Researcher: The target is ferredoxin (2Fe-2S) from Cyanophyceae.

Target sequence: MSSITKSEETFTVTLINDKKEINKKILVREDEFILDVAEQKEIKLPYSCRAGACFDCLGKVISGKVEQTEKALEFLKPDELKAGYILLCAASPRSDCVIQTHQVEELFGED

Starting minibinder: PPEGESAEERRRRRKIRIFMKIAKRMIEKGNDRELRRAIRHELKKFNYEELLIIRRKALRYLRRNGLEYTAKGRIVMSLIDRFIAENQ

Computed backbone of the complex, before any changes:
């Protein structure tokens, strides 16, 4: 199956975090990274590397589909990927989605 | 958690635990440049006393895993020691 002519679609990405008082919807093309668009829309999200190799931009998919770069998929562990964790600087939507931001403490803060 | 620990002590323990897990992941999955950037970024979040705790934990981890004298181990300890000196 070839997907070389796959059209570029735009999806609604809802970014939420109650503690950070974030509840924003942005339109993101499937060839764009969510972090880049959020910054263009003046939504302040943490980042440091922008290359899929750090945890500042860690989010969690609550609903919908997201694709990540190969580097981000290798950086995260399989159980973290299964739980829906993504790196926003290396993640692009594949459907309308809801993503919880600022997830470092959730991932690493226990035990 | 220790019995009788205050809320502030729990937050400190959690903050240091998060640092250690990030550092471990960067040692395992990052290159030297990525590790240096991540560790420097994270160390800014800690005061002098917390940095001393981090130093002891980091050195123990590196020694137990045979990483103390690797490039990555030296990067981690050098950055911790720099931040300690800057925050005395």
């Amino acid at each position: 199956m070839s997907s070389i002519t796959k059209s570029e679609e735009t999806f609604t990405v809802t970014l939420i975090n109650d503690k950070k008082e974030i509840n924003k919807k942005i339109l993101v093309r499937e060839d764009e990274f969510i972090l880049d668009v959020a910054e263009q829309k003046e939504i302040k999200l943490p980042y440091s590397c922008r290359a899929g190799a750090c945890f500042d931009c860690l989010g969690k998919v609550i609903s919908g589909k997201v694709e990540q770069t190969e580097k981000a998929l290798e950086f995260l562990k399989p159980d973290e990927l299964k739980a829906g964790y993504i790196l926003l600087c290396a993640a692009s939507p594949r459907s309308d989605c809801v993503i919880q931001t600022h997830q470092v403490e959730e991932l690493f803060g226990e035990d | 958690p220790p019995e009788g620990e205050s809320a502030e002590e729990r937050r400190r323990r959690r903050k240091i635990r998060i640092f250690m897990k990030i550092a471990k992941r960067m040692i395992e999955k990052g290159n030297d440049r990525e590790l240096r950037r991540a560790i420097r970024h994270e160390l800014k979040k800690f005061n002098y006393e917390e940095l001393l705790i981090i130093r002891r934990k980091a050195l123990r981890y590196l020694r137990r895993n045979g990483l103390e004298y690797t490039a990555k181990g030296r990067i981690v300890m050098s950055l911790i020691d720099r931040f300690i000196a800057e925050n005395q």

Modeller: All structures and binding outcomes here are predicted, not measured.

Researcher: What is the predicted net effect of I22L+M26A+E28D on binding?

Modeller: A large loss, so the starting design remains the template, our best so far. The binder's Leu22 still meets target Phe55 and Phe108, but Ala26 gives up methionine's contact with target Ala53 and Phe75, possibly leaving a hydrophobic gap.

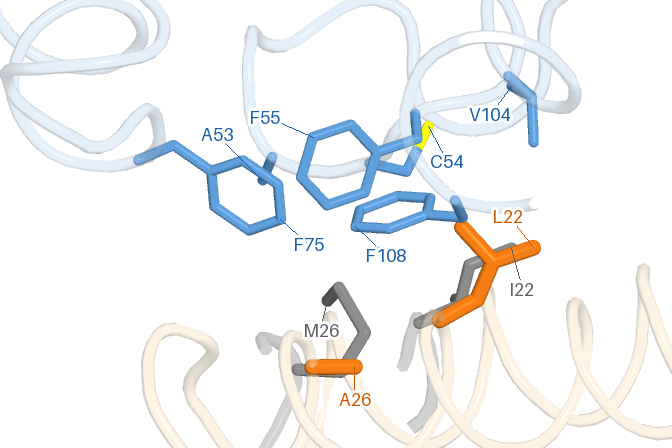
I22L and M26A near target Phe55, Phe75 and Phe108, with old side chains gray, new ones orange and target residues blue. The close-ups each come from a single predicted structure, whose polar contacts are dashed; a bond that most other predictions lack is treated as absent in the text.

Researcher: Is R14Q+I18G+E34D+R37K modelled as tighter or looser than the template?

Modeller: Far looser, with no reliable placement. Glycine removes the binder's Ile18 side chain from target Glu105, Phe108 and Gly109 and may destabilize the first helix, though its effect isn't isolated.

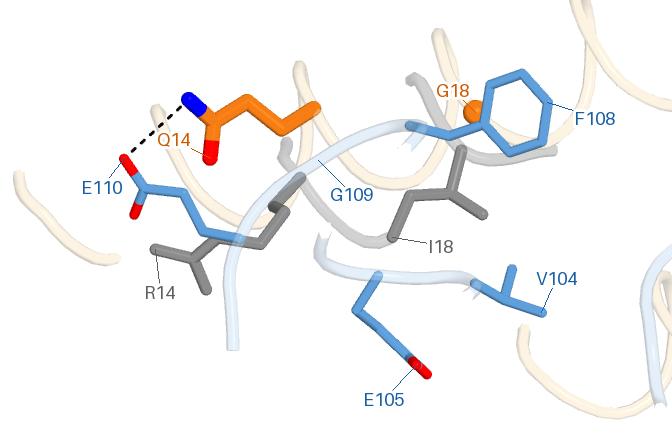
R14Q and I18G near target Glu105, Phe108 and Gly109.

Researcher: Would R14N+K29I+E34S+R37H hurt predicted binding?

Modeller: Yes, badly. The binder's Ile29 keeps contact with target Phe75 but cannot make lysine's hydrogen bond to the target's Glu74 backbone. Binder Ser34 also forfeits the salt bridge to target Lys71.

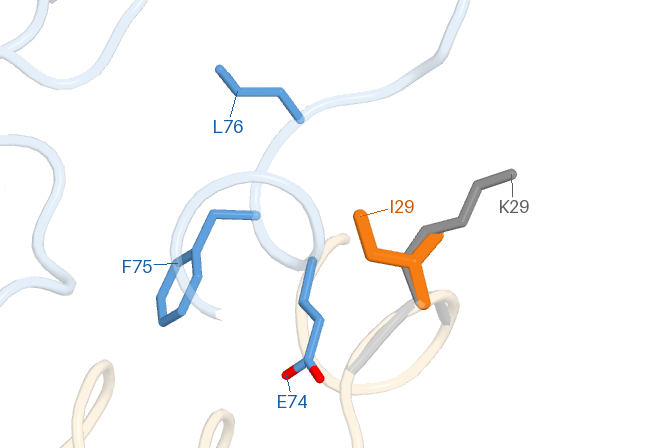
K29I near target Glu74 and Phe75, with the old binder laid onto the new pose.

Researcher: What consequence does R14K+M26V+E34D+E42N have?

Modeller: Predicted binding becomes stronger, and this variant becomes the template. Binder Lys14 gains a salt bridge to target Glu105, while Val26 preserves methionine's packing partners and Asp34 still pairs with target Lys71. Binder Asn42 removes a negative charge beside target Asp56. Better charge matching may explain the gain, but no replacement earns individual credit.

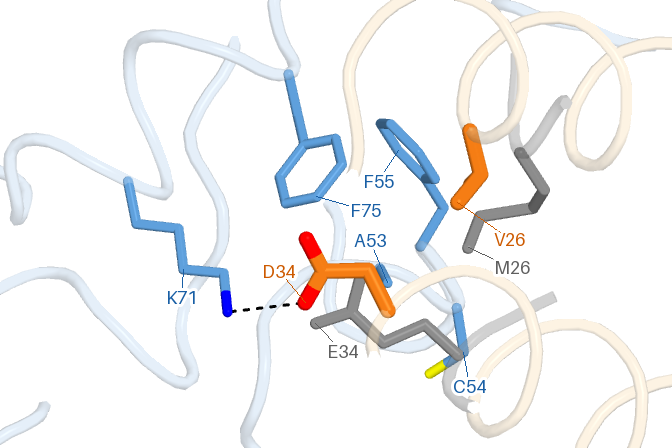
M26V and E34D near target Ala53, Lys71 and Phe75.

Researcher: Is modelled binding diminished in R17H+K21I+G30F+D34E?

Modeller: Yes, diminished. The binder shifts, and its His17 and Ile21 lose the hydrogen bonds to the target backbone from Phe108 to Glu110, along with the salt bridge to target Asp111. New packing by binder Phe30 apparently doesn't compensate.

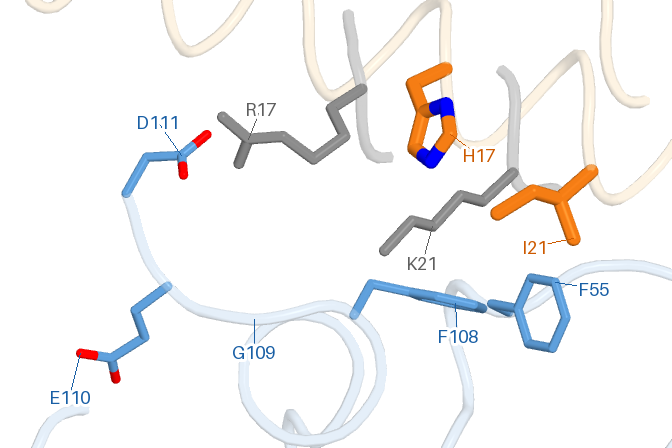
K21I and R17H near target Phe108, Glu110 and Asp111.

Researcher: Is R25Y+V26W+N42T expected to enhance or reduce affinity?

Modeller: It's expected to reduce it sharply, and no dependable pose emerges. Binder Arg25 normally lies against target Phe55 and Phe108, hydrogen-bonds to the target's Phe75 backbone and pairs with its Glu80. Tyrosine lacks the charge, and the neighbouring tryptophan may crowd the site.

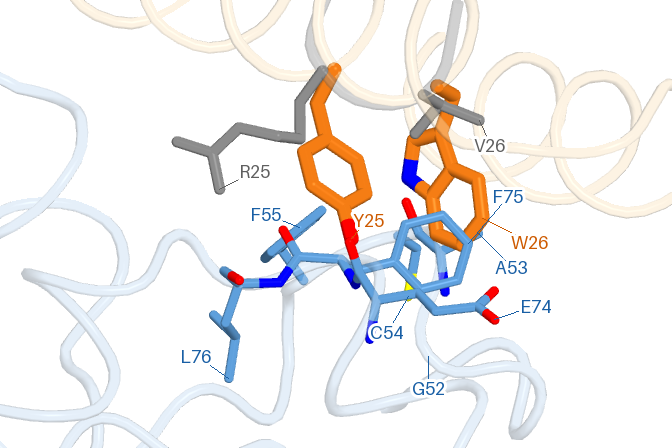
R25Y and V26W laid onto the earlier pose, near target Phe55 and Phe75.

Researcher: What net effect is predicted for K14S+K21W+R25W+D34V?

Modeller: A large loss in binding, without a trustworthy pose. These replacements remove the charges that pair with target Glu105, Glu80 and Lys71, and bulky rings are probably poor substitutes for flexible, basic side chains.

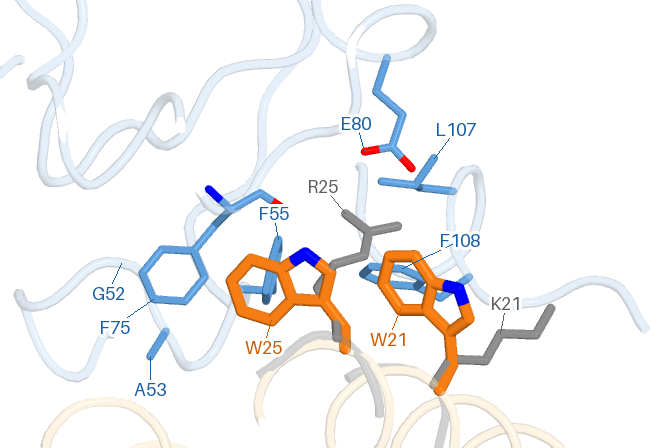
R25W and K21W laid onto the earlier pose, near target Glu80 and Phe108.

Researcher: Does K21R+R25G+D34F come out tighter or looser?

Modeller: Much looser in the prediction. The pose shifts, and binder Arg21 takes over Arg25's links to target Phe75 and Glu80. It abandons its own position's backbone bonds, while binder Arg17 loses target Gly109 and Asp111. One anchor seems to be rescued at another's expense.

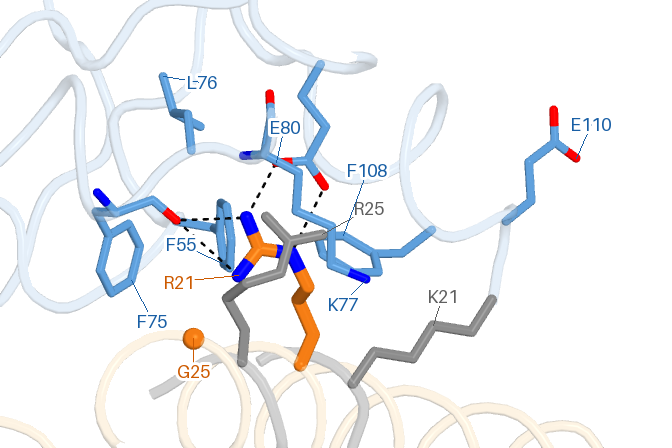
K21R and R25G near target Phe75, Glu80 and Phe108.

Researcher: Would I18H+K29R+R37L+N42Q hurt how the binder sticks?

Modeller: Yes, it's predicted to hurt greatly. Binder Arg29 and Gln42 add hydrogen bonds, but His18 loses isoleucine's packing against target Phe108 and Gly109. A polar ring may suit that surface poorly.

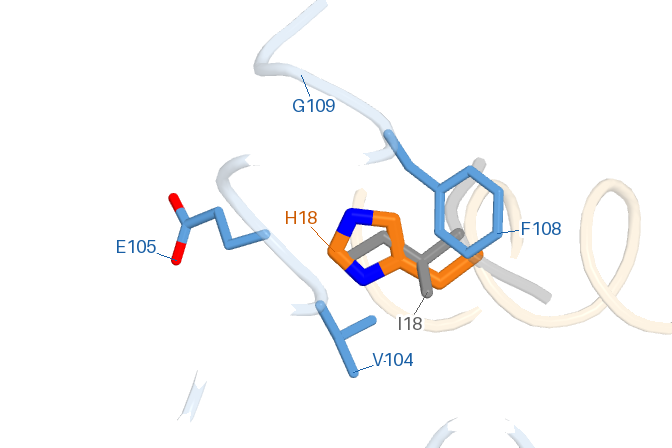
I18H near target Glu105, Phe108 and Gly109.

Researcher: What does I18M+I22M+H41M+N42Y do to binding?

Modeller: Modelled binding becomes much weaker. Binder Met22 keeps isoleucine's partners, but Met18 slips off target Phe108 and Gly109, suggesting that shape matters alongside hydrophobicity. Binder Met41 also lacks histidine's hydrogen bond to target Asp56.

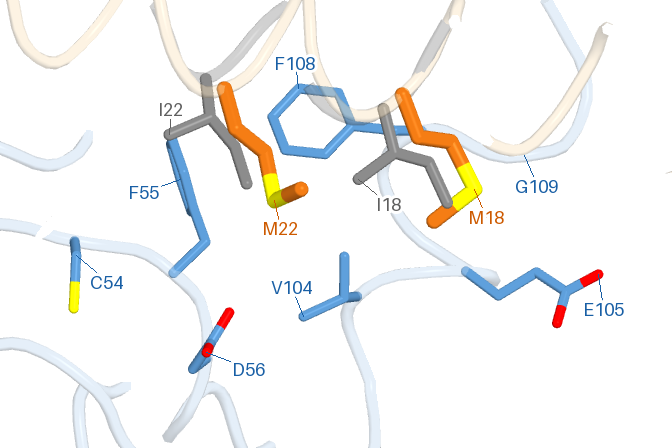
I18M and I22M near target Phe55, Val104 and Phe108.

Researcher: Is predicted binding diminished in R13L+I18S+G30T?

Modeller: Yes, greatly. The binder's small, polar Ser18 only grazes target Phe108, and its Arg17 and Lys21 lose backbone bonds to target Gly109 and Glu110. Isoleucine may help hold that stretch in position.

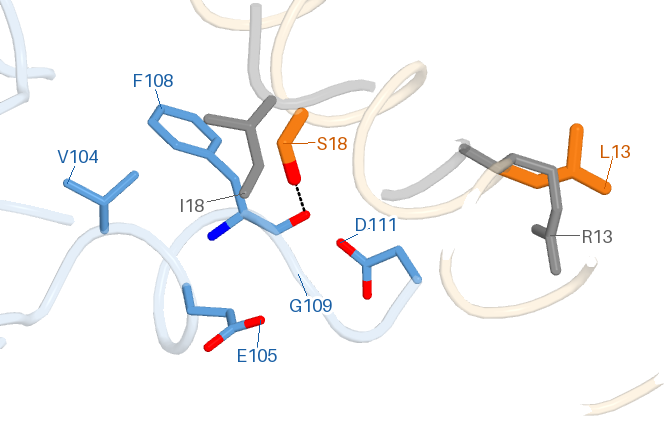
I18S and R13L near target Phe108 and Asp111.

Researcher: Should I22A+R25F+N42T enhance or reduce affinity?

Modeller: A steep reduction is expected, with no convincing docked arrangement. Binder Ala22 is probably too short to cover target Phe55 and Phe108, and phenylalanine cannot reproduce the polar bonds of binder Arg25.

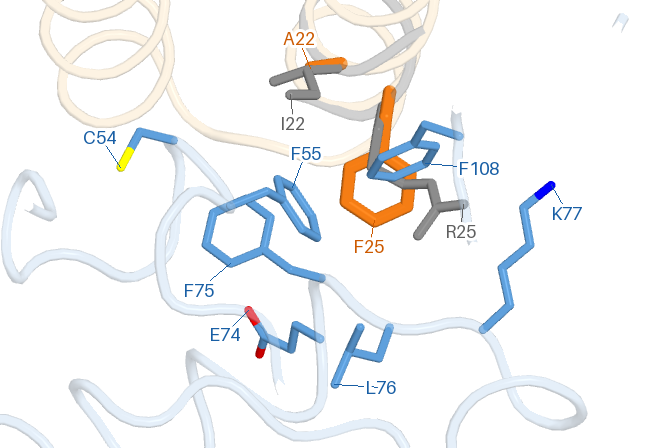
R25F and I22A laid onto the earlier pose, near target Phe55, Phe75 and Phe108.

Researcher: What is the net effect of K14I+I18A+A38M+K45R?

Modeller: A large predicted loss in binding. Binder Ile14 cannot form a salt bridge with target Glu105, and binder Arg45 pairs with that residue instead of target Asp56. Binder Ala18 retains only target Phe108, so thinner packing may contribute.

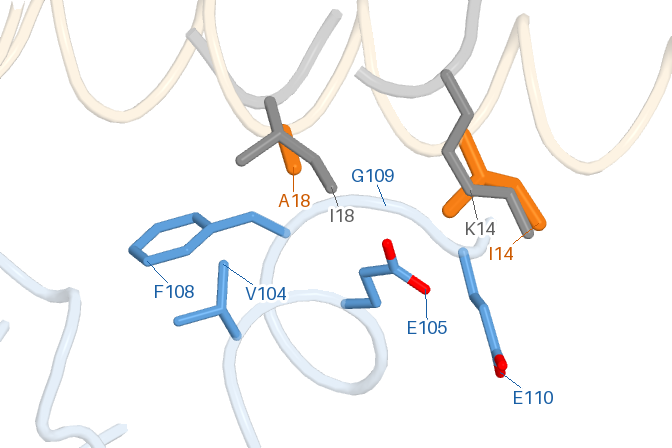
I18A and K14I near target Glu105, Phe108 and Gly109.

Researcher: Is R17Q+I18S+D34E tighter or looser than the template?

Modeller: Far looser, as modelled. Binder Glu34 keeps the salt bridge to target Lys71, so the likelier causes are binder Gln17 and Ser18, which largely let go of the target's C-terminal stretch.

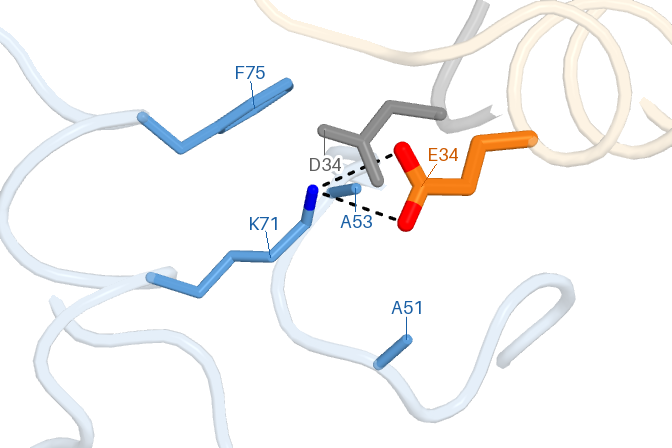
D34E near target Ala53, Lys71 and Phe75.

Researcher: Would R11E+K21R+K24A hurt binding?

Modeller: No, it's predicted to help, and this becomes the template. Binder Arg21 keeps lysine's backbone bonds to target Phe108 and Glu110. Binder Ala24 makes no lasting contact, and Glu11 sits near the like-charged target Glu105. The contacts don't explain the gain.

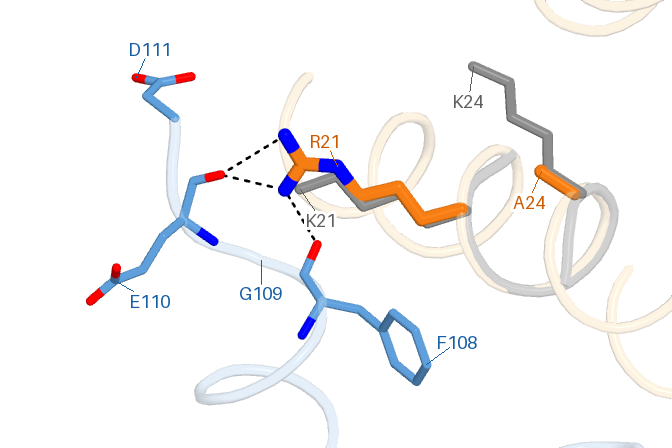
K21R and K24A, shown with target Phe108 and Glu110.

Researcher: What follows from V26Y+K29N+G30W+A38M?

Modeller: Much weaker predicted binding. The binder's new rings both reach target Phe75, but its Asp34 loses target Lys71 and Phe75, and its positions 29 and 38 disengage. The added bulk may displace useful contacts.

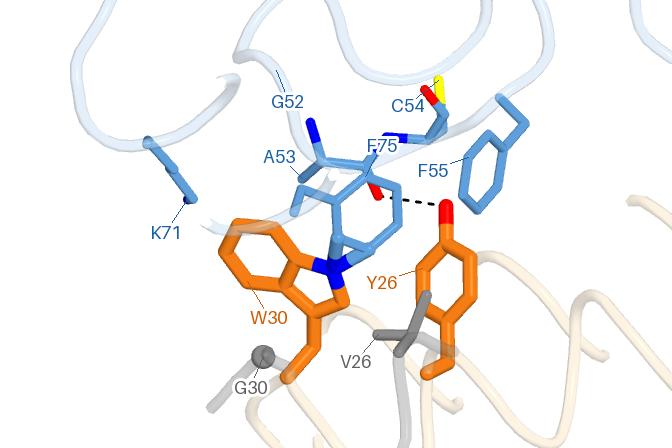
V26Y and G30W near target Ala53, Lys71 and Phe75.

Researcher: Is binding diminished in R17V+V26L+D34P+R37K?

Modeller: Yes, the computed drop is large. Binder Val17 and Pro34 lose the salt bridges to target Asp111 and Lys71, respectively. Proline may also disturb the second helix.

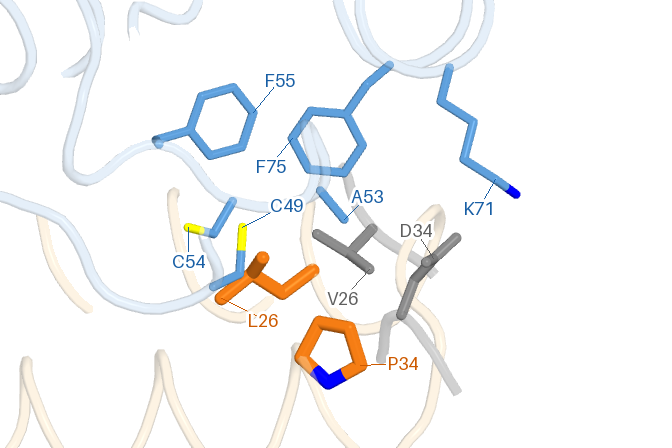
V26L and D34P near target Ala53, Lys71 and Phe75.

Researcher: Is R21L+I22L+R25M+R37V expected to raise or lower affinity?

Modeller: It's expected to lower it greatly, leaving the placement uncertain. Leucine and methionine could mimic the greasy stems of binder Arg21 and Arg25, but not their charged, hydrogen-bonding tips.

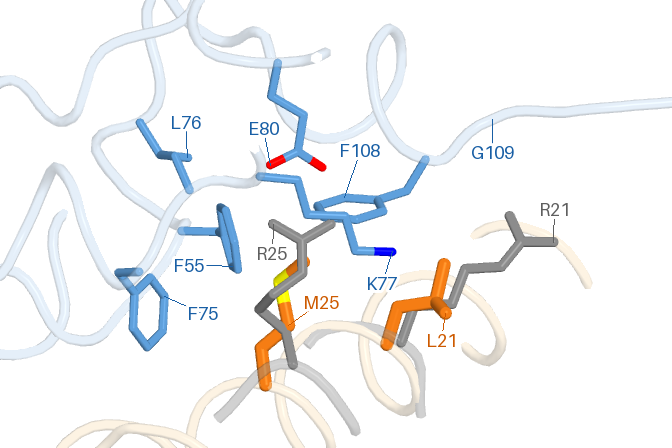
R25M and R21L near target Phe55, Glu80 and Phe108.

Researcher: What net change comes with R25Y+K29A+H41F+K45S?

Modeller: A large loss in predicted binding, with no credible pose. The binder gives up Arg25, along with His41 and Lys45, its polar partners for target Asp56. Either loss could matter.

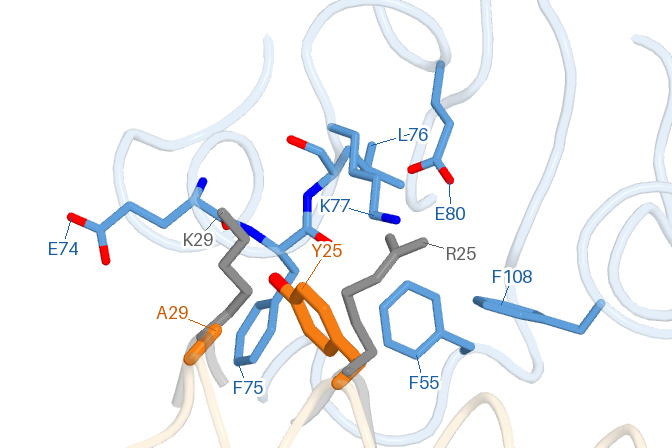
R25Y and K29A laid onto the earlier pose, near target Phe75 and Glu80.

Researcher: Which design is best overall?

Modeller: The one carrying R14K+M26V+E34D+E42N and R11E+K21R+K24A. It is predicted to bind far better than the start, with a confidently modelled interface.

Final sequence: PPEGESAEERERRKKIRIFMRIAARVIEKGNDRDLRRAIRHNLKKFNYEELLIIRRKALRYLRRNGLEYTAKGRIVMSLIDRFIAENQ

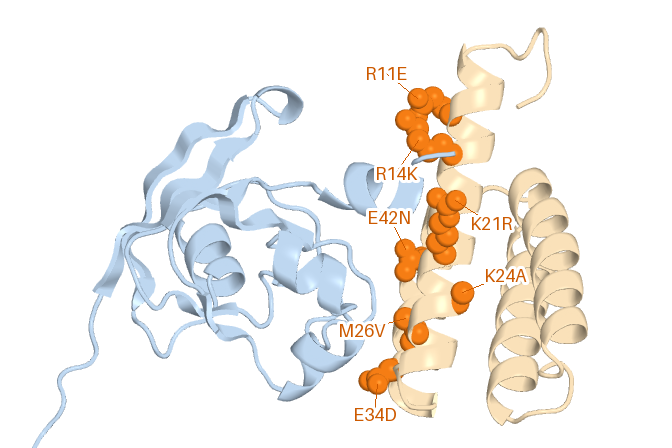
The final complex, with the target pale blue, the binder pale orange and side chains that differ from the start as orange spheres.

Researcher: What does this target want from a binder?

Modeller: The predictions favor compact hydrophobic packing bordered by matched charges, though replacements always came in groups, so individual roles are inferred. The binder's Ile18, Ile22 and Val26 cover the target's Phe108, Phe55 and Phe75. Binder Arg25 combines packing, a backbone bond and a salt bridge to target Glu80, while long basic side chains at binder positions 14, 17 and 21 hold the target's acidic C-terminal stretch.

On the binder's second helix, they favor an acid at 34 facing target Lys71, and histidine at 41, neutral asparagine at 42 and lysine at 45 around target Asp56. They argue against replacing binder Ile18 or Arg25, stripping the charge from 17 or 21, or crowding 26 and 30 with aromatic rings.